Antibody replacements against the Bacillus licheniformis UPF0180 protein

The surface this antibody Fv covered on UPF0180 protein BLi01634/BL05144, from Bacillus licheniformis, centred on a short loop and the helix that follows it, with a second helix and another loop at the edges. The structures and binding outcomes described here were all predicted, with no affinity measurements behind them.

Target sequence: MSKKIGIEQSLSDVEAALKEKGYEVVTMKTEDDAKGCDCCVVTGLDTDMLGISDTMTGASVIQATGLTADEICQQVEQKLQ

Starting antibody: VH: QVQLQESGPGLVKPSETLSLTCTVSGFSVSNYNWHWVRQAPGKGLEWLGVILIDGTTIYNTPFTSRLTISVDTSKNQFSLKLSSVTAADTAVYYCARVDRLGFDHWGQGTLVTVSS VL: EIVLTQSPDFQSVTPKEKVTITCRASQSVIDALHWYQQKPDQSPKLLIKHASTLQSGIPSRFSGSGSGTDFTLTINSLEAEDAATYYCQQDFSSPRTFGQGTKLEIK

Predicted complex (target, then binder):
């Protein structure tokens, strides 16, 4: 069963790495797009996503500022165990 | 205004432990991932490692057995310890942060010389 | 580990000229490549992020292009203050790596 990962817009390297790992990736355009995701990856790059938190979404949120694509994949795997 | 400042001994003897502290001003050390980067004299830049908000550490492969990065939230600092140093560890050491993309905040750098 | 190879290692240039520095990655980094300027005895300064996005406060004469394995930093009309060493850096794959640097001097 593939897990659904929400990512900020403009994270094309992260999207590619997650899809290669077999995840379903959703580009989040609004905070409402985070609903229904099993995990959300944010860096603060997209100002529309600055308010996303675990308490708002009910899903794990990874603060991925400065992480490489493969490090983000590892964090996602850990959160979804 | 955000400032990062390295501090620690400028001279370390071979086989001992190099220990540096980065003091963070302008925001909480608890809210970001923190990096160390070094530069041997006349050479390029080498990433050493990062400590994540949740305390997880990721180290560059040659340093995994020697490097420890830690955070002291009470002092708003993070630190580096590099054990068993040799002359090859002589470098300017920088603490750094990524705000959105790329290393956009750097400390001033501190030279550490390893000399027998 | 992804190796970044810059070209040239050194270039002596005249003010007002266009300068091009290249960075080649040993494998694709997609667009996770950044450019820094470092003057003697100073910390690196971020110029370009994600291949082509100009960092706030950096003069518009600086630009970046490329994707995958081949990237270019361009200084469109060189000024004397641009004498420095320039580094590319990738953060697509751990560990983060830097190019060996390109030193620009003013004639």
């Amino acid at each position: 069963m593939s897990k659904k990962i929400g990512i900020e817009q403009s994270l094309s390297d992260v999207e590619a790495a997650l899809k290669e790992k077999g995840y379903e990736v959703v580009t989040m355009k609004t905070e409402d797009d985070a609903k229904g995701c099993d995990c959300c990856v944010v860096t603060g790059l997209d100002t529309d996503m600055l308010g996303i938190s675990d308490t708002m979404t009910g899903a794990s949120v990874i603060q991925a500022t400065g992480l490489t694509a493969d490090e983000i994949c590892q964090q996602v795997e850990q959160k979804l165990q | 205004q955000v400032q990062l400042q390295e501090s620690g001994p400028g001279l370390v003897k071979p086989s001992e432990t190099l220990s540096l502290t980065c003091t963070v001003s302008g925001f909480s050390v608890s809210n970001y991932n923190w990096h160390w980067v070094r530069q041997a004299p006349g050479k390029g830049l080498e990433w050493l490692g990062v400590i994540l908000i949740d305390g997880t550490t990721i180290y560059n492969t040659p340093f995994t057995s020697r490097l420890t990065i830690s955070v002291d939230t009470s002092k708003n600092q993070f630190s580096l310890k590099l054990s068993s140093v040799t002359a090859a560890d002589t470098a300017v050491y920088y603490c750094a942060r990524v705000d959105r993309l790329g290393f956009d905040h750097w400390g001033q750098g501190t030279l550490v010389t390893v000399s027998s | 580990e992804i190796v970044l190879t810059q070209s040239p290692d050194f270039q002596s240039v005249t003010p007002k000229e266009k300068v091009t520095i290249t960075c080649r990655a040993s494998q694709s980094v997609i667009d996770a490549l950044h450019w820094y300027q470092q003057k003697p005895d100073q910390s690196p300064k971020l110029l370009i992020k994600h291949a082509s996005t100009l960092q706030s406060g950096i003069p518009s004469r600086f630009s970046g292009s490329g994707s995958g394995t081949d990237f270019t930093l361009t200084i469109n009309s060189l000024e004397a203050e641009d004498a420095a060493t320039y580094y590319c850096q990738q953060d697509f794959s751990s560990p983060r790596t830097f190019g060996q640097g390109t030193k620009l001097e003013i004639k």

Numbering runs sequentially along each chain, not by an antibody scheme. At the start, VH N33, L52 and V98 met the target's T65 to T68 loop, while VL F92, S93 and S94 held the start of the target helix, A69 to E71. VL R96 spanned both, with a hydrogen bond to the backbone of target G66 and a salt bridge to target E71. Each step was made on the best design so far and compared with it.

Step 1 was VH I58Y, in CDR-H2, where isoleucine had rested against target E71. Predicted binding was stronger, and the replacement was kept. Tyrosine retained that contact and reached along the helix to pack against target Q74 and hydrogen bond with Q74 and Q75. A ring with a polar tip probably suited these exposed glutamines.

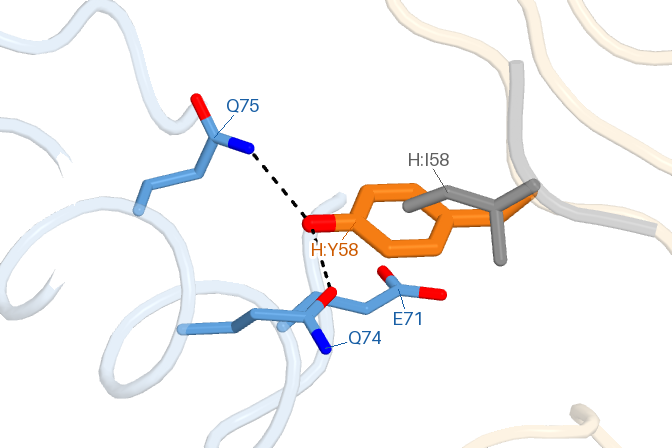
VH I58Y beside target E71, Q74 and Q75, with the old side chain gray, the new one orange and target residues blue. In every panel, a dashed line is a polar contact in that particular model; the text goes by what most predictions agree on, which may be fewer bonds.

Step 2 paired VH V98I with VL D91L, one in each CDR3. The valine had covered target T65 and G66, and the aspartate had sat near the like charge of target D13. The pair was predicted to be harmful. Isoleucine held the same contacts, while leucine met target G66 and made a backbone hydrogen bond to A69. These contacts did not explain the loss.

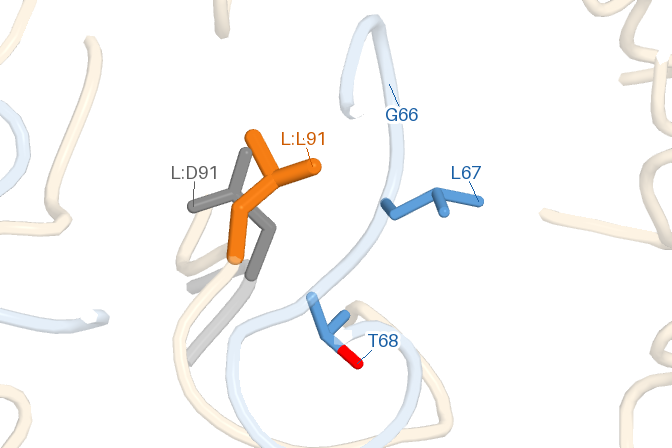
VL D91L with target G66, L67 and T68.

Step 3 combined VH Y58V with VL I30Y and D31S in CDR-L1. The tyrosine had bonded to the target glutamines, the isoleucine had touched target S12 and D13, and the aspartate had lain near D13. Predicted binding was about the same, so none was kept. Valine reached only target E71, VL Y30 lay against target D13 and A16, and serine made no lasting contact. Relief of charge repulsion may have offset the lost hydrogen bonds.

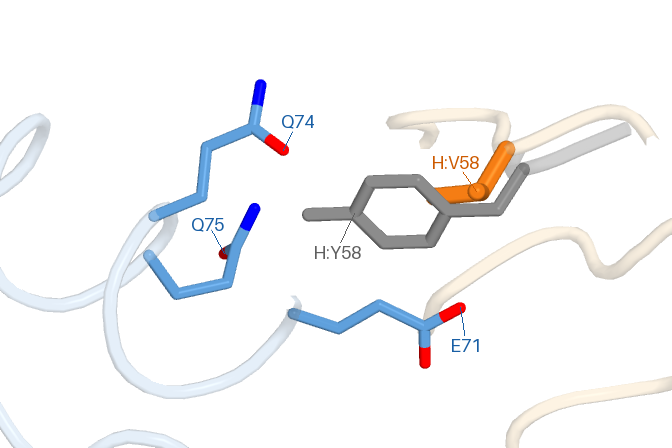
VH Y58V with target E71, Q74 and Q75.

Step 4 brought in VH R100V and VL S94K. The arginine had hydrogen bonded to target Q9, and the serine to target D70 and E71. This variant scored far below the best design so far. It could not be placed reliably on the target, so its contacts were unknown. Lysine may have been too long for the serine's site, but the replacements were not separated.

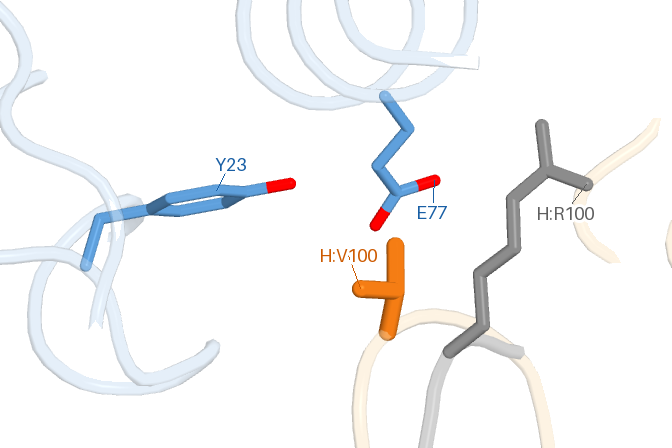
VH R100V with target Y23 and E77, the earlier binder overlaid on the new model.

Step 5 made VH D54L, VL V29R and VL I30H. The aspartate had grazed target Q75, the valine had no regular partner, and the isoleucine had covered target S12 and D13. Predicted binding was weaker. Neither leucine nor arginine engaged the target, and histidine only brushed it. VH L52 and I53 also lost their packing against target Q75 and Q63, suggesting a disturbed CDR-H2.

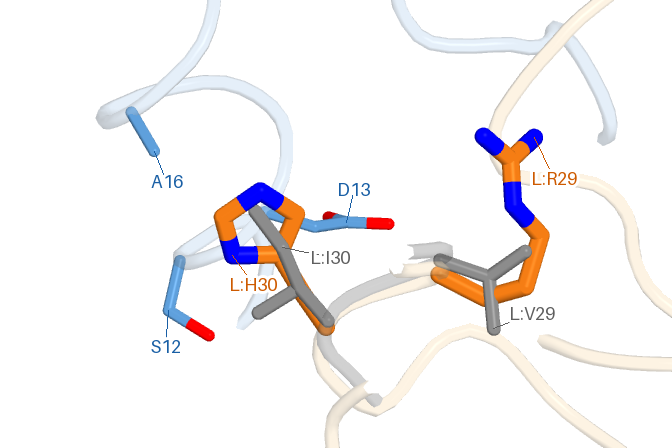
VL I30H and V29R with target S12, D13 and A16.

Step 6 tried VL A32V and F92Y. Both old residues had touched target D13, and the phenylalanine had also held target A69. Together the replacements were predicted to be very harmful. Valine stayed against target D13, but the tyrosine ring left it for A17, and VL I30 lost D13 too. The shifted ring may have unsettled this edge, though neither replacement was tested alone.

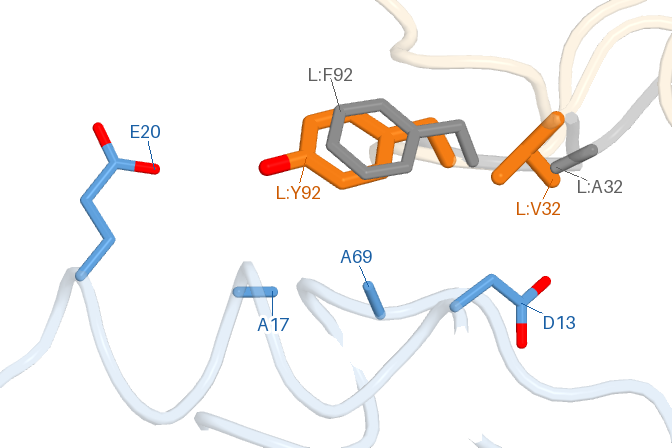
VL F92Y and A32V with target D13, A17, E20 and A69.

Step 7 joined VH T56S, at a position skimming target Q75, with VH R100D, at one bonded to target Q9. The pair scored above the best design so far and was carried forward. Both new residues kept the old contacts, which left the gain unexplained. Reversing the charge at VH 100 was at least tolerated in this pairing.

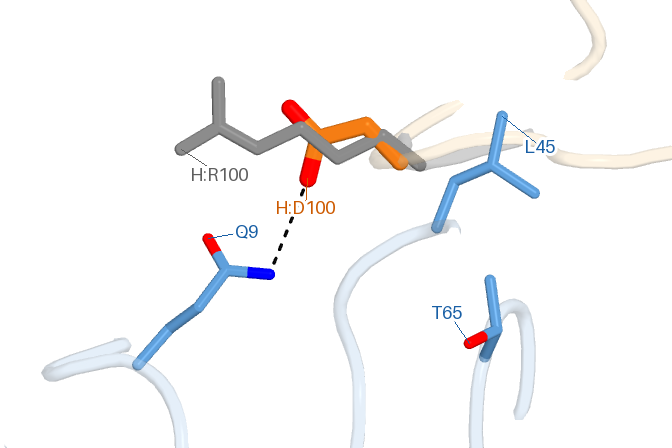
VH R100D with target Q9, L45 and T65.

Step 8 made VL A32R, D91L and F92W, at positions all touching or near target D13, with the phenylalanine also on target A69. Predicted binding was weaker. Arginine formed a salt bridge with target D13 and a hydrogen bond to the L67 backbone, leucine lay along target G66 to T68, and tryptophan held A69. However, VH V98 lost target T65 and G66, so the new VL contacts may have displaced VH from the loop.

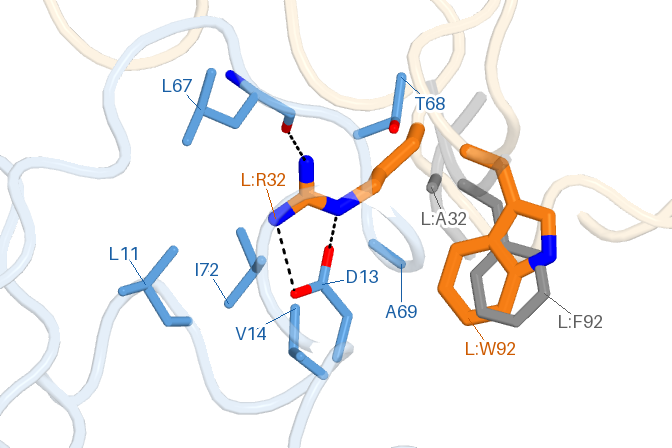
VL F92W and A32R with target D13, V14, L67, A69 and their neighbours.

Step 9 combined VH V98I with VL A32R and D91L. The valine had rested on target T65 and G66, with the other two beside target D13. The result scored far below the best design so far. Arginine again paired with target D13 and leucine again covered target G66 to T68, but isoleucine hardly reached the loop. Competition for that small surface was again a plausible cause.

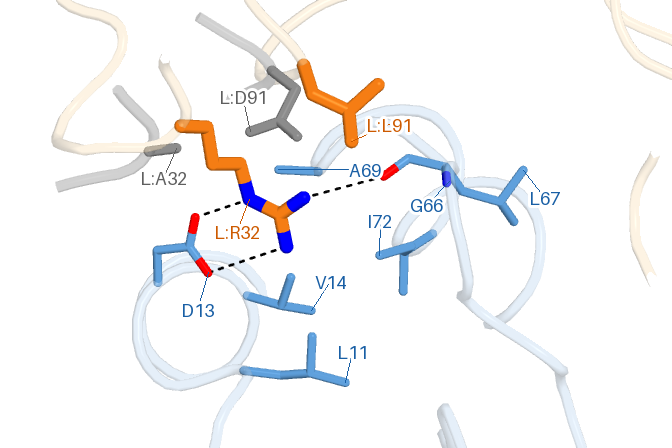
VL A32R and D91L with target D13, G66, L67, A69 and their neighbours.

Step 10 took just VL D91L and F92W, replacing the aspartate near target D13 and the ring on target D13 and A69. Predicted binding was much weaker. Leucine met target T68 and tryptophan spread over target D13, A17 and A69, while VH Y32 and D99 let go of target L45. Added bulk in CDR-L3 may have shifted how the Fv sat.

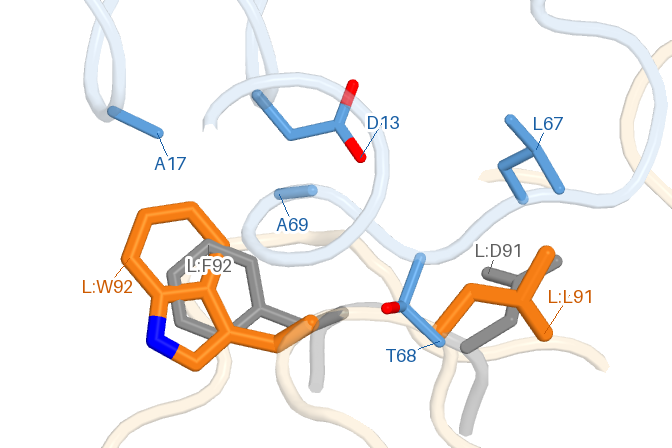
VL F92W and D91L with target D13, A17, L67, T68 and A69.

Step 11 was VL D91W alone, at the same aspartate near target D13. It was predicted to be harmful. Tryptophan hydrogen bonded to the backbone of target G66 and L67 and packed against G66 and T68, but VH D99 lost target L45. Fitting a large ring here apparently cost more than the new contacts and the removed repulsion returned.

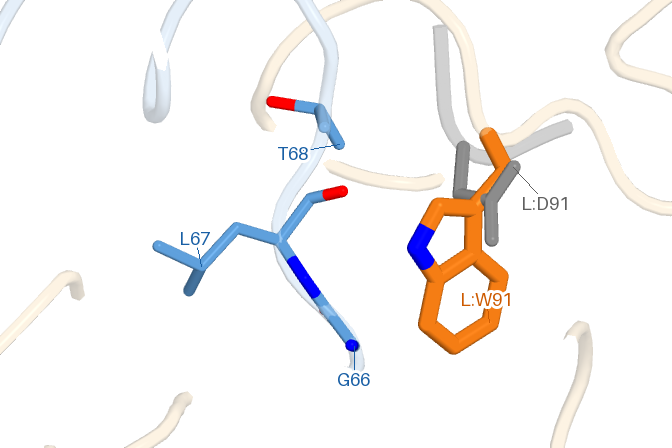
VL D91W with target G66, L67 and T68.

Step 12 made VH S56T, VH Y58V and VL S94T along the target helix. The old residues had, respectively, grazed target Q75, engaged target E71, Q74 and Q75, and bonded to target D70 and E71. The variant scored far below the best design so far. VL T94 added a hydrogen bond to target T68, but valine lost the glutamines. Since VH Y58V had been tolerated in step 3, a branched threonine may have contributed.

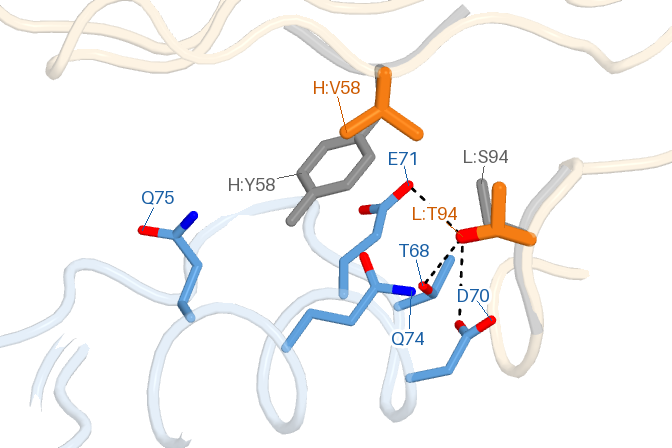
VL S94T and VH Y58V with target T68, D70, E71, Q74 and Q75.

Step 13 tried VL I30T and D31H, where isoleucine had touched target S12 and D13 and aspartate had sat near D13. The pair was predicted to be harmless but offered no gain, and was not kept. Threonine only brushed target D13, and histidine found no stable partner. As in step 3, these positions seemed permissive.

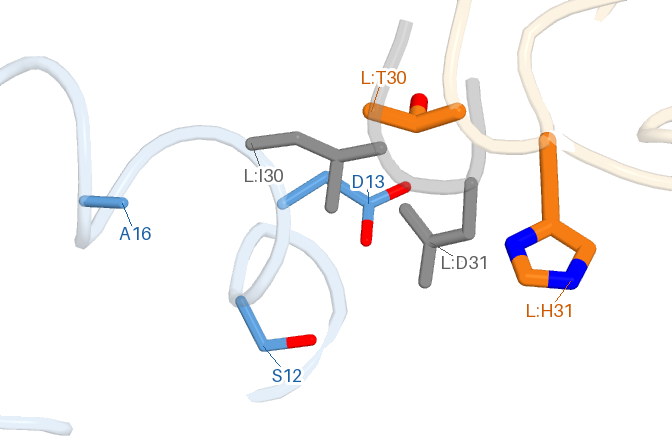
VL I30T and D31H with target S12, D13 and A16.

Step 14 was the single replacement VL S94N, at the serine bonded to target D70 and E71. Predicted binding was far weaker. Asparagine kept those partners and added target T68, while VH Y58 lost its bond to target Q74. The local contacts did not explain so large a drop, but the lysine, threonine and asparagine variants together suggested little room beyond serine.

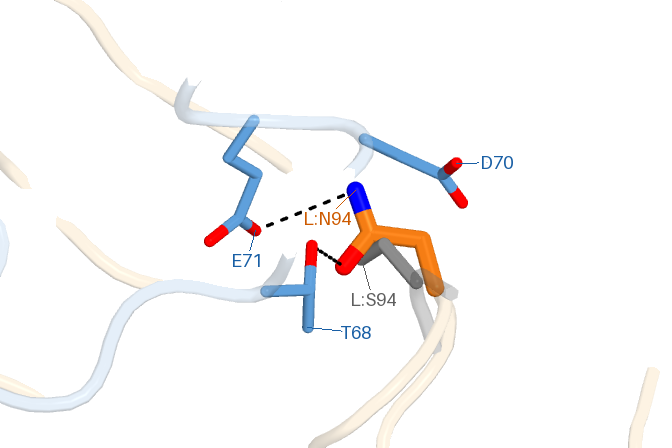
VL S94N with target T68, D70 and E71.

Step 15 changed CDR-H3 through VH V98T and D100E, where valine had covered target T65 and G66 and aspartate had bonded to target Q9. The pair was predicted to be harmful. Threonine retained the packing, whereas glutamate lost target Q9 and only skimmed T65. Either that lost bond or a hydroxyl in a packing position could have been responsible.

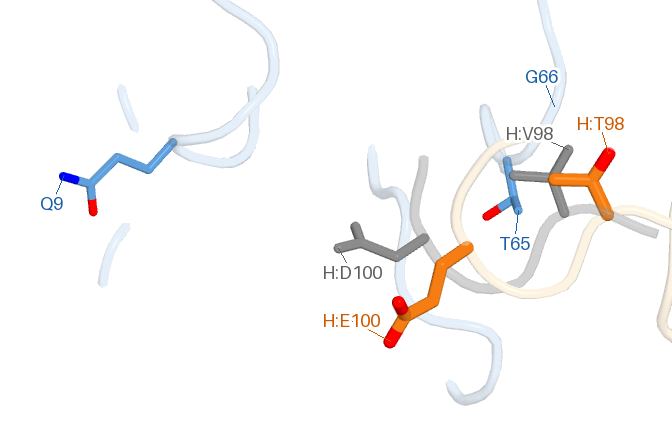
VH V98T and D100E with target Q9, T65 and G66.

Step 16 combined VH V98I with VL A32R and F92W. The old residues had packed against target T65 and G66, target D13, and target D13 and A69, respectively. This set was predicted to be slightly helpful and was kept. Isoleucine held the loop, arginine bound target D13 and the L67 backbone, and tryptophan added target V14. Each had appeared in weaker variants containing VL D91L, so keeping that aspartate may have let them fit together.

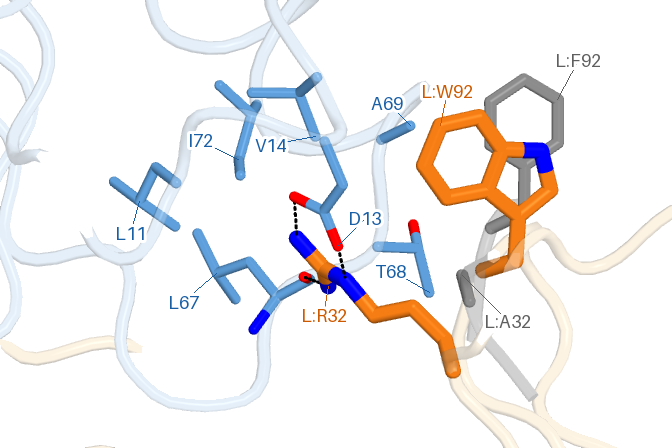
VL F92W and A32R among target L11, D13, V14, L67, T68, A69 and I72.

Step 17 made VH L101G, VL I30Y and VL D91L. The VH leucine had no persistent contact, the isoleucine had grazed target D13, and the aspartate had lightly touched target G66 to T68. The variant scored level with the best design so far and was set aside. Only VL L91 engaged the target, at G66, while VH I98 lost target T65. Glycine may have made room for the leucine, though the background had also changed.

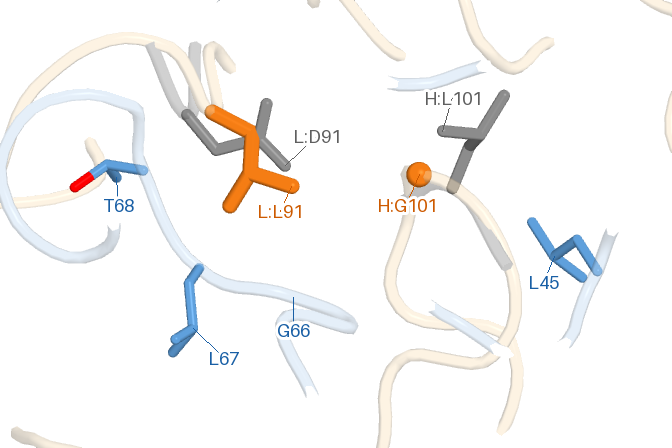
VL D91L and VH L101G with target L45, G66, L67 and T68.

Step 18 was VH I53T, where isoleucine had leaned on Q63 in a target strand. Predicted binding was essentially unchanged, and isoleucine stayed. Threonine made the same contact, suggesting that this polar partner accepted either branched side chain.

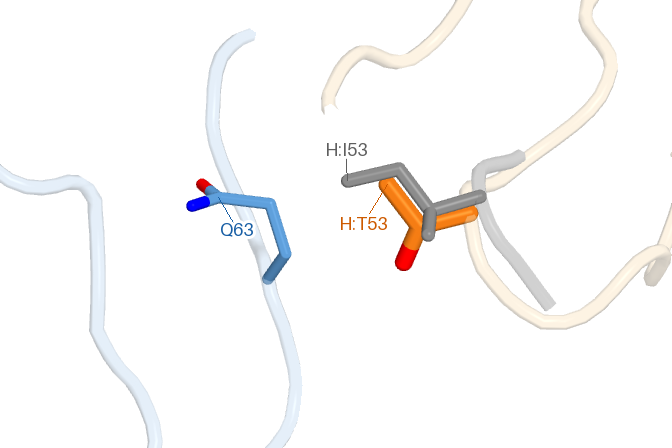
VH I53T with target Q63.

Step 19 combined VH Y58V, VH I98T and VL R32V. The old residues had held target E71 and Q75, target T65 and G66, and target D13 and L67, respectively. Predicted binding was much weaker. VH V58 kept only target E71, VH T98 scarcely reached target G66, and VL V32 had no lasting contact. Shortening all three probably loosened both helices' contacts and those of the loop at once.

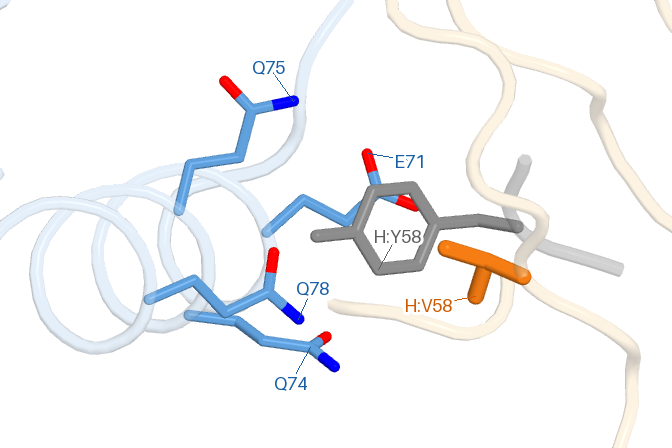
VH Y58V with target E71, Q74, Q75 and Q78.

The best design overall came from step 16, carrying VH T56S, I58Y, V98I and R100D with VL A32R and F92W. Its predicted binding was far stronger than that of the start, and its interface was modelled with confidence.

Final antibody: VH: QVQLQESGPGLVKPSETLSLTCTVSGFSVSNYNWHWVRQAPGKGLEWLGVILIDGSTYYNTPFTSRLTISVDTSKNQFSLKLSSVTAADTAVYYCARIDDLGFDHWGQGTLVTVSS VL: EIVLTQSPDFQSVTPKEKVTITCRASQSVIDRLHWYQQKPDQSPKLLIKHASTLQSGIPSRFSGSGSGTDFTLTINSLEAEDAATYYCQQDWSSPRTFGQGTKLEIK

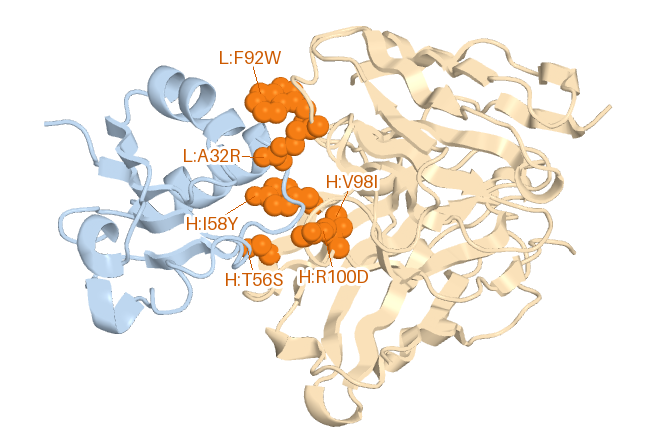
The whole final complex, with the target pale blue, the binder pale orange and side chains that differ from the start as orange spheres.

The predictions favored a binder that gripped the junction of the target's loop and helix. That meant a small serine at VL 94 against target D70 and E71, with VL R96 and VH N33, neither ever varied, bonding to the loop backbone. They also favored valine or isoleucine at VH 98 over target T65 and G66, and tyrosine at VH 58 reaching from target E71 to Q75. Near target D13, arginine at VL 32 and tryptophan at VL 92 gave a slight advantage in combination with VH I98. VL 30, VL 31 and VH 53 appeared more forgiving.

The predictions argued against enlarging VL 94, against shortening several main contact residues together and, in most backgrounds, against a bulky hydrophobic residue at VL 91. Extra contacts at VL 91 or 94 often accompanied weaker predicted binding, so a replacement was best judged by what happened across the whole interface.